# A helical minibinder on a sheet of cysteine-rich receptor-like protein kinase 42

The binder covered a surface of β-strands bearing aromatic side chains, a methionine and arginines, bordered by polar and charged loops. This surface belonged to the target, cysteine-rich receptor-like protein kinase 42 from fabid plants.

Target sequence: MESRNRMFNAVVVITWYFMLKVGESAPGINMLSQGCSSYNVSSVSNFNSNLNITFGLVRTDLMNGSKKFVTEQSLSGPDSVYAMFQCRDYMSAADCIACFSAASTQIRNCSVANGARVVYDGCFLRL

Starting binder sequence: NDEDDEEEFRKKEFNFYKKLYKKLEKKFDKADDKEKLADEIIESLKTKEGRKKYFKKLGLDEKEIEELIDSPEWPAADPEFLSEFVKQIYEEKQ

Predicted structure:
Amino acid sequence: MESRNRMFNAVVVITWYFMLKVGESAPGINMLSQGCSSYNVSSVSNFNSNLNITFGLVRTDLMNGSKKFVTEQSLSGPDSVYAMFQCRDYMSAADCIACFSAASTQIRNCSVANGARVVYDGCFLRL
Amino acid sequence: NDEDDEEEFRKKEFNFYKKLYKKLEKKFDKADDKEKLADEIIESLKTKEGRKKYFKKLGLDEKEIEELIDSPEWPAADPEFLSEFVKQIYEEKQ
Repeated sequence: MESRNRMFNAVVVITWYFMLKVGESAPGINMLSQGCSSYNVSSVSNFNSNLNITFGLVRTDLMNGSKKFVTEQSLSGPDSVYAMFQCRDYMSAADCIACFSAASTQIRNCSVANGARVVYDGCFLRL
Repeated sequence: NDEDDEEEFRKKEFNFYKKLYKKLEKKFDKADDKEKLADEIIESLKTKEGRKKYFKKLGLDEKEIEELIDSPEWPAADPEFLSEFVKQIYEEKQ
């Protein structure tokens, strides 16, 4: 009768999976979904200015605090930006900033849509 | 028109969660047993009816609750998002 000495992977994989879910600080930048509004902003330059200001404020909040839920806004002109960002609870501050950087880059693939979201396994960004 | 409706919805969603965060911070500031409070809030928010009831109990606007509770947009009414939202506030107030 063959011993189960070589079938260790089933138990080890399940145990490793639990340790991975509980104790590992994953980078959190695997994109799960992206959505863009079908409607464009009124002024691309105004929108981009507000977007840059807002993303700078979010980055500053993440750098200076322990918060993992952040709201920031920039309201100049016709194309206001309202950004809402959250990291998963298990993310370190550094990984949270890295996830925001990836999400803020990716969300610009919505071009000039007047609303967008990016969902990563480690964070989400909504504007 | 549809563009104005989309922009107005984004603004309402943003303001709603910003207000929710502030109201929960105040409840945690006053709580003697913050871990128990966190567990109770998370349990209340697991179902759609529980979310409606709890948000109304916090004094959030009923019209805004009804407009947002059925949103298909993640993370608007996602219980997992809300659970981590509450845990973050609990951890900040420890």

The 94-residue binder met the target through helix 1, helix 5 and a loop. All structures and binding effects here were computed rather than measured, and may be mistaken. Each step altered the working design, meaning the best one so far, and was compared with it.

## The two helices and the loop

Step 1 put tyrosine in place of Arg10 and isoleucine in place of Phe85. Arg10, in helix 1, had hydrogen-bonded to the backbone of target Asn114 and touched Gly115 and Leu127; Phe85, in helix 5, had rested on target Phe69. The variant was a poorer predicted binder. Ile85 kept its partner, but the binder shifted and Tyr10 bonded to target Arg117 instead. Either substitution could have been responsible.

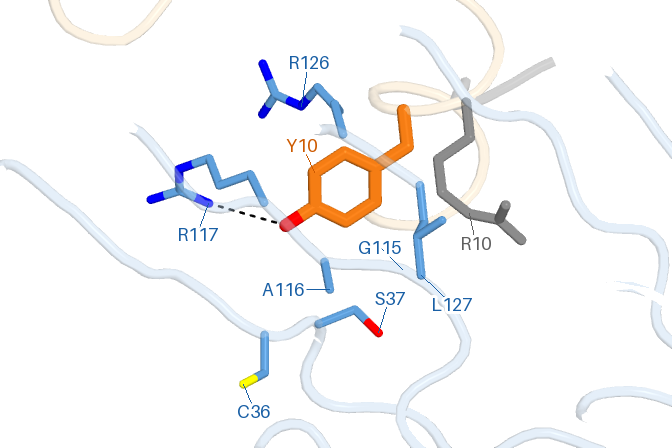
Tyrosine (orange) in place of Arg10 (gray), with target residues including Ser37, Gly115, Arg117 and Arg126 in blue. Throughout, dashed lines are the polar contacts of just the one model drawn; the text follows the consensus of the predictions, so the two can differ.

Step 2 tried lysine in place of Glu84, a helix 5 residue salt-bridged to target Arg88. Predicted affinity was far lower. The binder could no longer be placed reliably, plausibly because a positive side chain now faced the positive arginine.

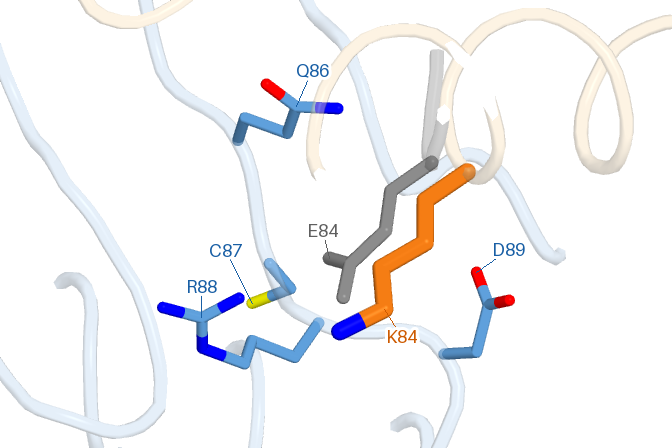
Lysine in place of Glu84, near target Arg88 and Asp89.

Step 3 combined isoleucine in place of Glu6, which lay against target Ser37 and Asn114, with tyrosine in place of Trp74, which reached from the loop to target Phe124. The pair was predicted to be harmful. Ile6 touched target Tyr39 and Tyr74 touched target Gly115, perhaps a poor exchange for the original packing.

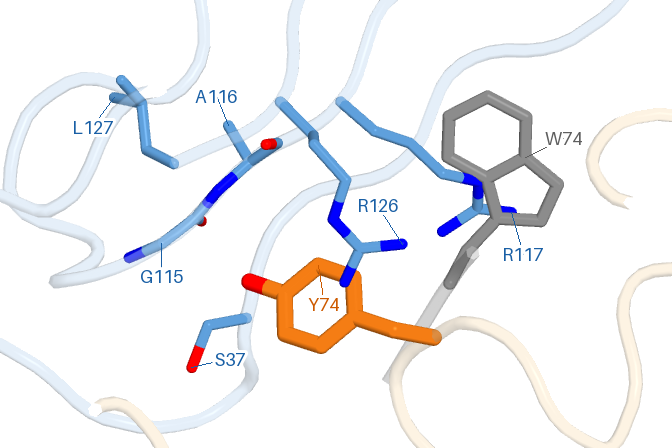
Tyrosine in place of Trp74 near target Gly115 and Arg117, with the old binder laid onto the new pose.

Step 4 introduced tryptophan in place of Lys11 and phenylalanine in place of Glu13, both in helix 1. Lys11 had leaned on target Tyr82, and Glu13 had formed a salt bridge with target Arg126. This was a much poorer predicted binder. Trp11 still met target Tyr82 and Phe13 met target Met84 and Arg126, but the binder moved. Added bulk, the lost salt bridge or both may have mattered.

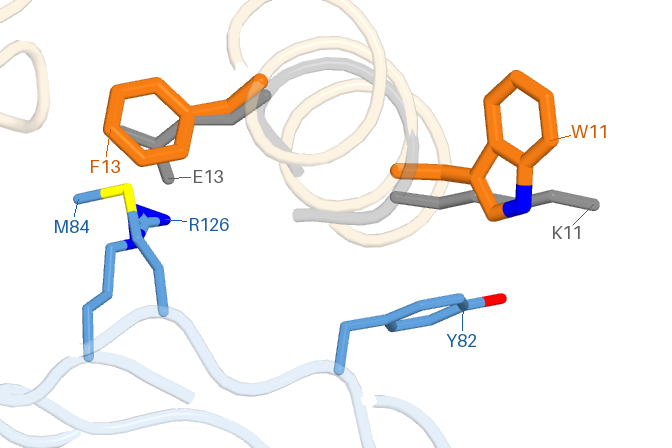
Tryptophan in place of Lys11 and phenylalanine in place of Glu13, with target Tyr82, Met84 and Arg126.

Step 5 isolated tryptophan in place of Lys11, the neighbor of target Tyr82. Predicted affinity fell far below the working design's. No dependable binding arrangement emerged, suggesting that the large ring suited this site less than a flexible, charged chain did.

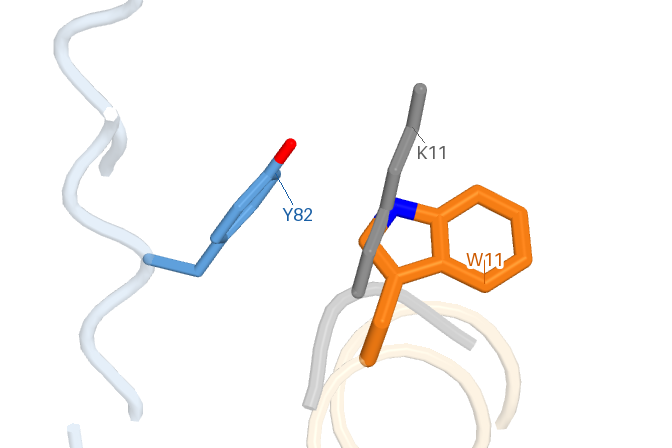
Tryptophan in place of Lys11, beside target Tyr82.

Step 6 used aspartate in place of Glu13 and phenylalanine in place of Trp74, the respective partners of target Arg126 and Phe124. Together they were predicted to be very harmful. The binder's position became uncertain. Both substitutions preserved chemical character but reduced reach, which may have left their partners too distant.

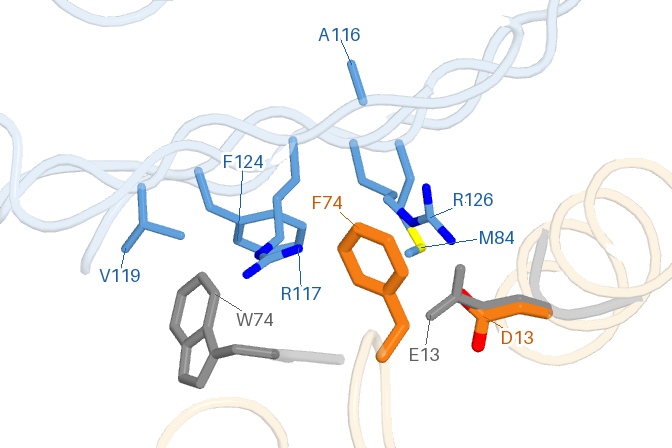
Aspartate in place of Glu13 and phenylalanine in place of Trp74, laid onto the earlier pose near target Phe124 and Arg126.

Step 7 placed serine in place of Glu25, a helix 1 residue that only grazed target Lys67. Predicted affinity was essentially unchanged, and the substitution was not kept. Ser25 made no lasting contact, as might be expected at the fringe of an interface.

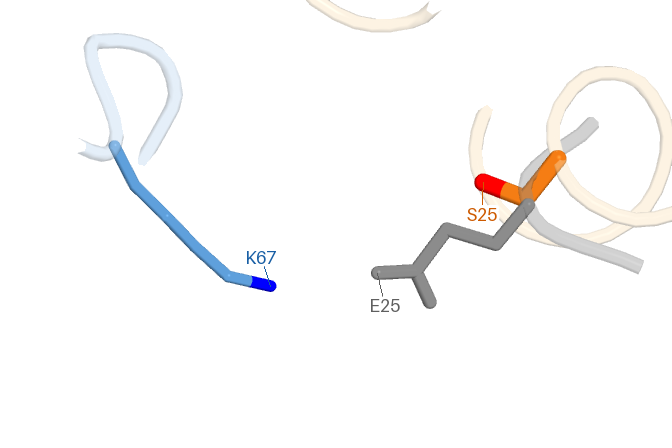
Serine in place of Glu25, near target Lys67.

Step 8 paired tyrosine in place of Glu6, next to target Ser37 and Asn114, with glutamate in place of Phe81, which sat on target Gln86 and Phe124. The result was a poorer predicted binder. In a shifted pose, Tyr6 also reached target Tyr39 and Gly115, and Glu81 formed salt bridges with target Arg117 and Arg126. These gains apparently did not repay the lost packing on target Phe124 and the separation of binder Arg10 from target Asn114.

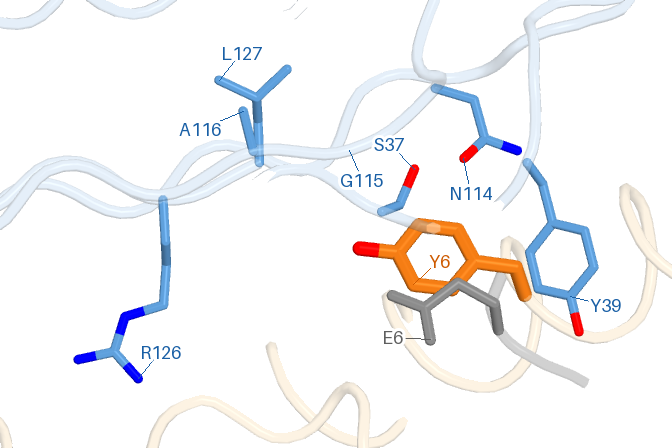
Tyrosine in place of Glu6, with target Ser37, Tyr39, Asn114 and Gly115.

## Helix 1 beside target Asn114

Step 9 tested asparagine in place of Arg10, whose side chain had bonded to the backbone of target Asn114. It was predicted to be strongly harmful. Asn10 bonded to the backbone of target Leu127 instead, probably lacking the length to hold the target's loop.

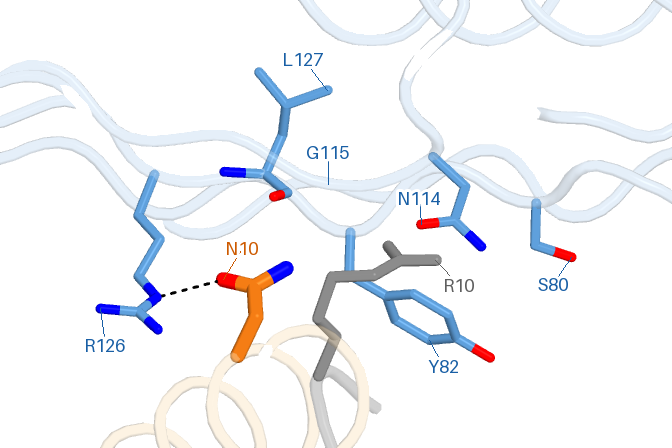
Asparagine in place of Arg10, with target Asn114, Gly115 and Leu127.

Step 10 put glutamine in place of Arg10, at that same loop, and histidine in place of Phe81, over target Gln86 and Phe124. Predicted affinity was lower. Gln10 preserved the backbone bond to target Asn114 without arginine's surrounding packing, while His81 retained only target Gln86. Thinner packing at either site could explain the result.

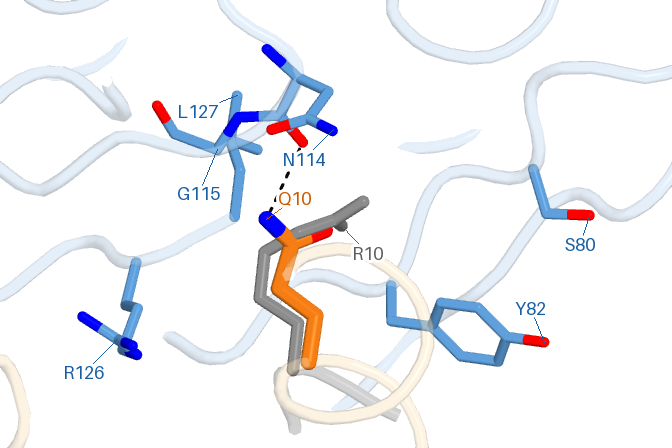
Glutamine in place of Arg10, with target Asn114, Gly115 and Leu127.

## The target's Arg88 loop and the neighboring strands

Step 11 introduced aspartate in place of Glu84, the salt-bridge partner of target Arg88. This was a far better predicted binder and became the working design. Asp84 kept the bridge and added a hydrogen bond to the backbone of target Asp89, while the backbone of binder Phe81 bonded to target Gln86. Unlike lysine, aspartate preserved the negative charge, and its shorter chain probably let helix 5 sit closer.

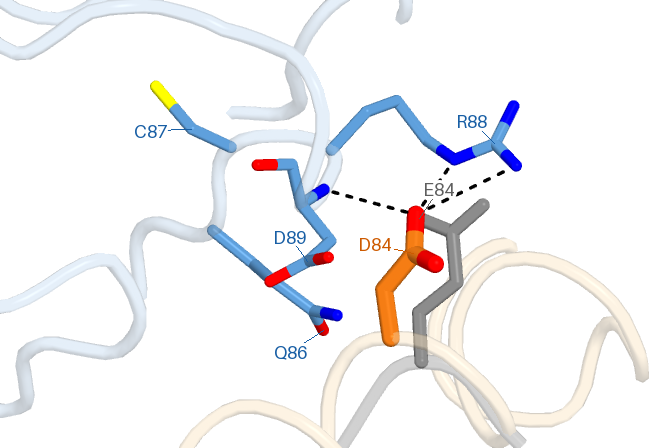
Aspartate in place of Glu84, with target Gln86, Arg88 and Asp89.

Step 12 tried alanine in place of Phe9, which had only brushed target Arg126. The substitution was predicted to be harmful. Ala9 had no stable partner, and binder Asp2 and Glu3 lost their hydrogen bonds to target Tyr39 and Asn114, respectively. The ring's own contacts did not explain this; it may have steadied the start of helix 1.

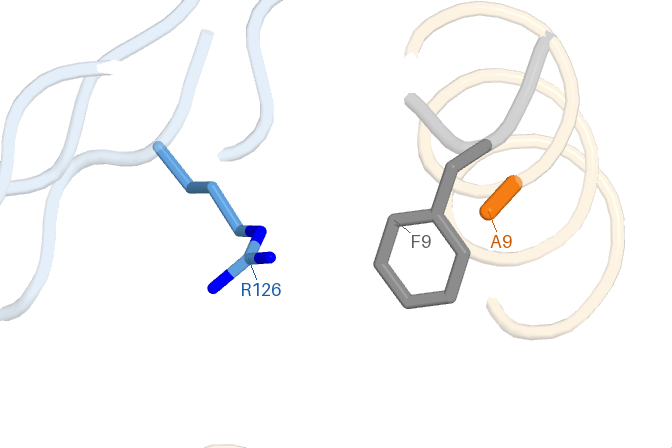
Alanine in place of Phe9, near target Arg126.

Step 13 combined valine in place of Tyr17, which rested on target Met84, with asparagine in place of Lys18, in faint contact with target Thr71 and Gln73. The pair was predicted to be harmless, without a gain, and was not retained. Val17 touched target Phe69 and Met84, and Asn18 hydrogen-bonded to target Thr71, possibly offsetting the loss of the ring.

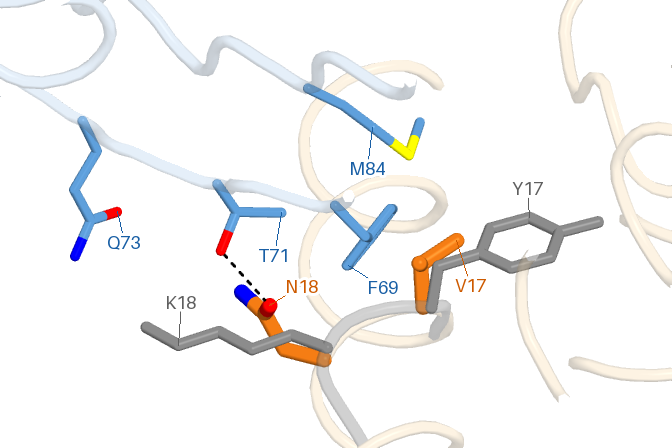
Valine in place of Tyr17 and asparagine in place of Lys18, with target Phe69, Thr71, Gln73 and Met84.

Step 14 used asparagine in place of Gln88, a helix 5 residue that touched target Lys68 and bonded to the backbone of target Phe69. Predicted affinity was higher, and Asn88 joined Asp84 in the working design. The shorter amide lay against target Lys68 and Asp89 and bonded to the backbone of target Cys87. The backbone of binder Phe85 also gained a bond to target Gln86, suggesting a closer fit along that strand.

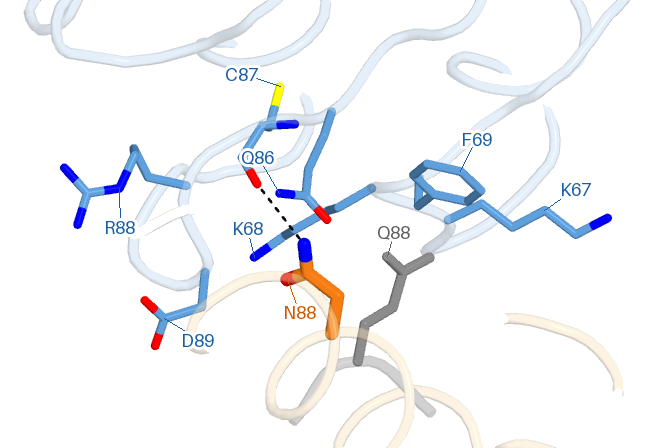
Asparagine in place of Gln88, with target Lys68, Phe69, Cys87 and Asp89.

Step 15 put lysine in place of Glu91, which formed a salt bridge with target Lys68 but lay near the like charge of target Asp89. Predicted affinity stayed about level, so Glu91 remained. Lys91 paired with target Asp89 and bonded to its backbone, apparently trading one attraction for a comparable one.

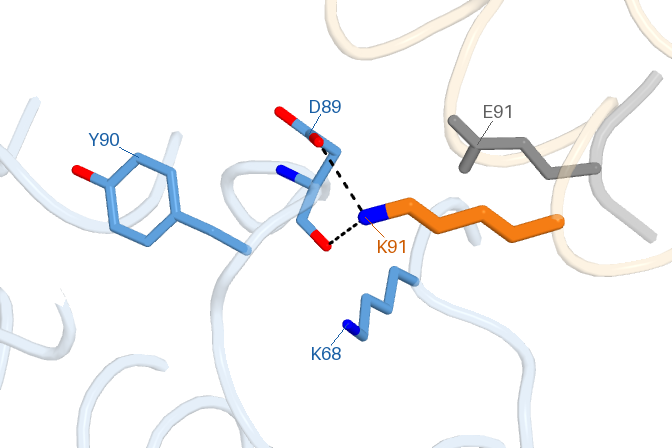
Lysine in place of Glu91, with target Lys68 and Asp89.

## Along the face of helix 1

Step 16 brought asparagine in place of Glu6, by then against target Ser37 and Tyr39, and isoleucine in place of Tyr21, against target Phe69. The variant was a much poorer predicted binder. Asn6 kept only target Tyr39, and Ile21 still met target Phe69. In helix 5, Asp84 and Phe85 lost their hydrogen bonds to the target, so one or both substitutions may have unsettled the wider interface.

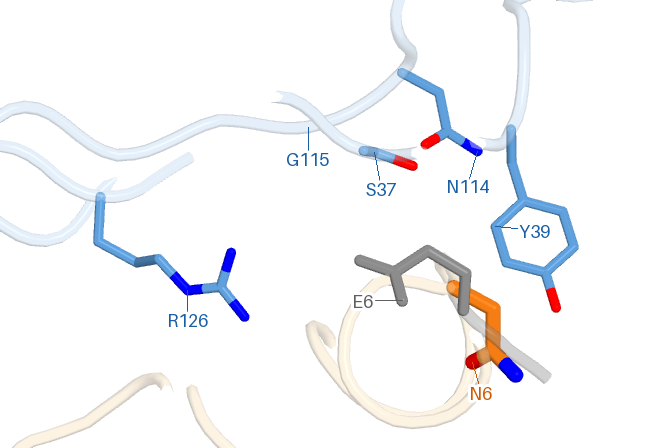
Asparagine in place of Glu6, with target Ser37, Tyr39 and Asn114.

Step 17 introduced tryptophan in place of Phe14 and methionine in place of Tyr17. Phe14 had covered target Thr71, Glu72, Gln73, Tyr82 and Ala83; Tyr17 had touched target Met84. The pair was predicted to be helpful and entered the working design. Trp14 covered the same patch, extended to target Met84 and hydrogen-bonded to the backbone of target Ala83, while Met17 kept tyrosine's partner. Tryptophan's broader ring and NH donor offered a likely reason, although neither substitution was tested alone.

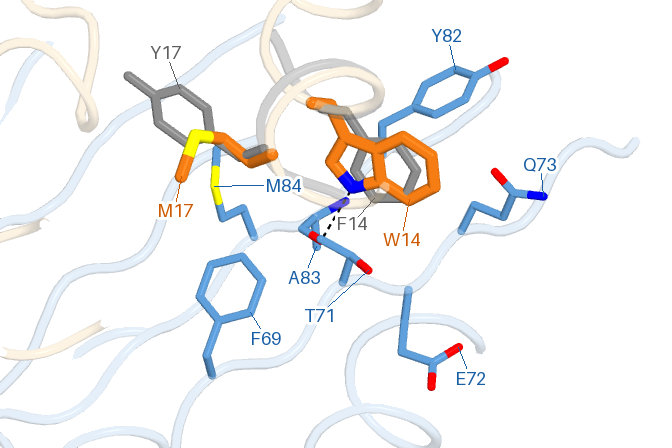
Tryptophan in place of Phe14 and methionine in place of Tyr17, with target Thr71, Gln73, Tyr82, Ala83 and Met84.

Step 18 tested arginine in place of Glu7, which scarcely reached target Asn114. Predicted affinity was much the same, and the working design stood. Arg7 settled against target Asn114, a contact that seemed to add little.

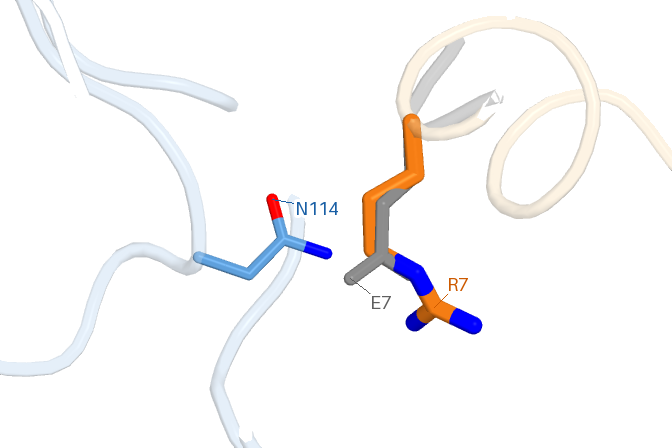
Arginine in place of Glu7, beside target Asn114.

## The whole interface

The best design came from step 17 and carried Trp14, Met17, Asp84 and Asn88. It was a far better predicted binder than the start, with a confidently modelled interface.

Final sequence: NDEDDEEEFRKKEWNFMKKLYKKLEKKFDKADDKEKLADEIIESLKTKEGRKKYFKKLGLDEKEIEELIDSPEWPAADPEFLSDFVKNIYEEKQ

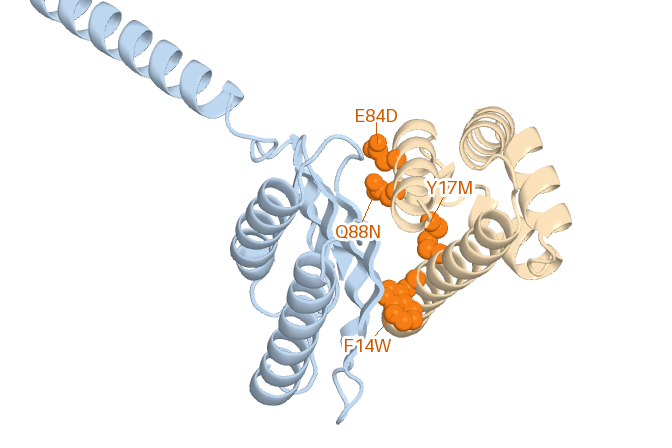
The final complex, with the target pale blue, the binder pale orange and side chains that differ from the start as orange spheres.

On binder helix 5, the predictions favored short polar side chains that reached the target's backbone: aspartate at position 84, also paired with target Arg88, and asparagine at position 88. On helix 1, they favored arginine at position 10 for the target's Asn114 loop, and tryptophan at position 14 together with methionine at position 17 over the strands. They also supported keeping binder Phe9, despite its slight contact.

The case for retaining the binder's acidic Glu6 and Glu13 and aromatic Tyr21, Trp74, Phe81 and Phe85 was less direct, since these changed only in paired substitutions. Binder positions 7, 25 and 91 tolerated the replacements tried. The predictions argued most clearly against a positive charge at position 84, a short amide at position 10 and a bulky tryptophan at position 11.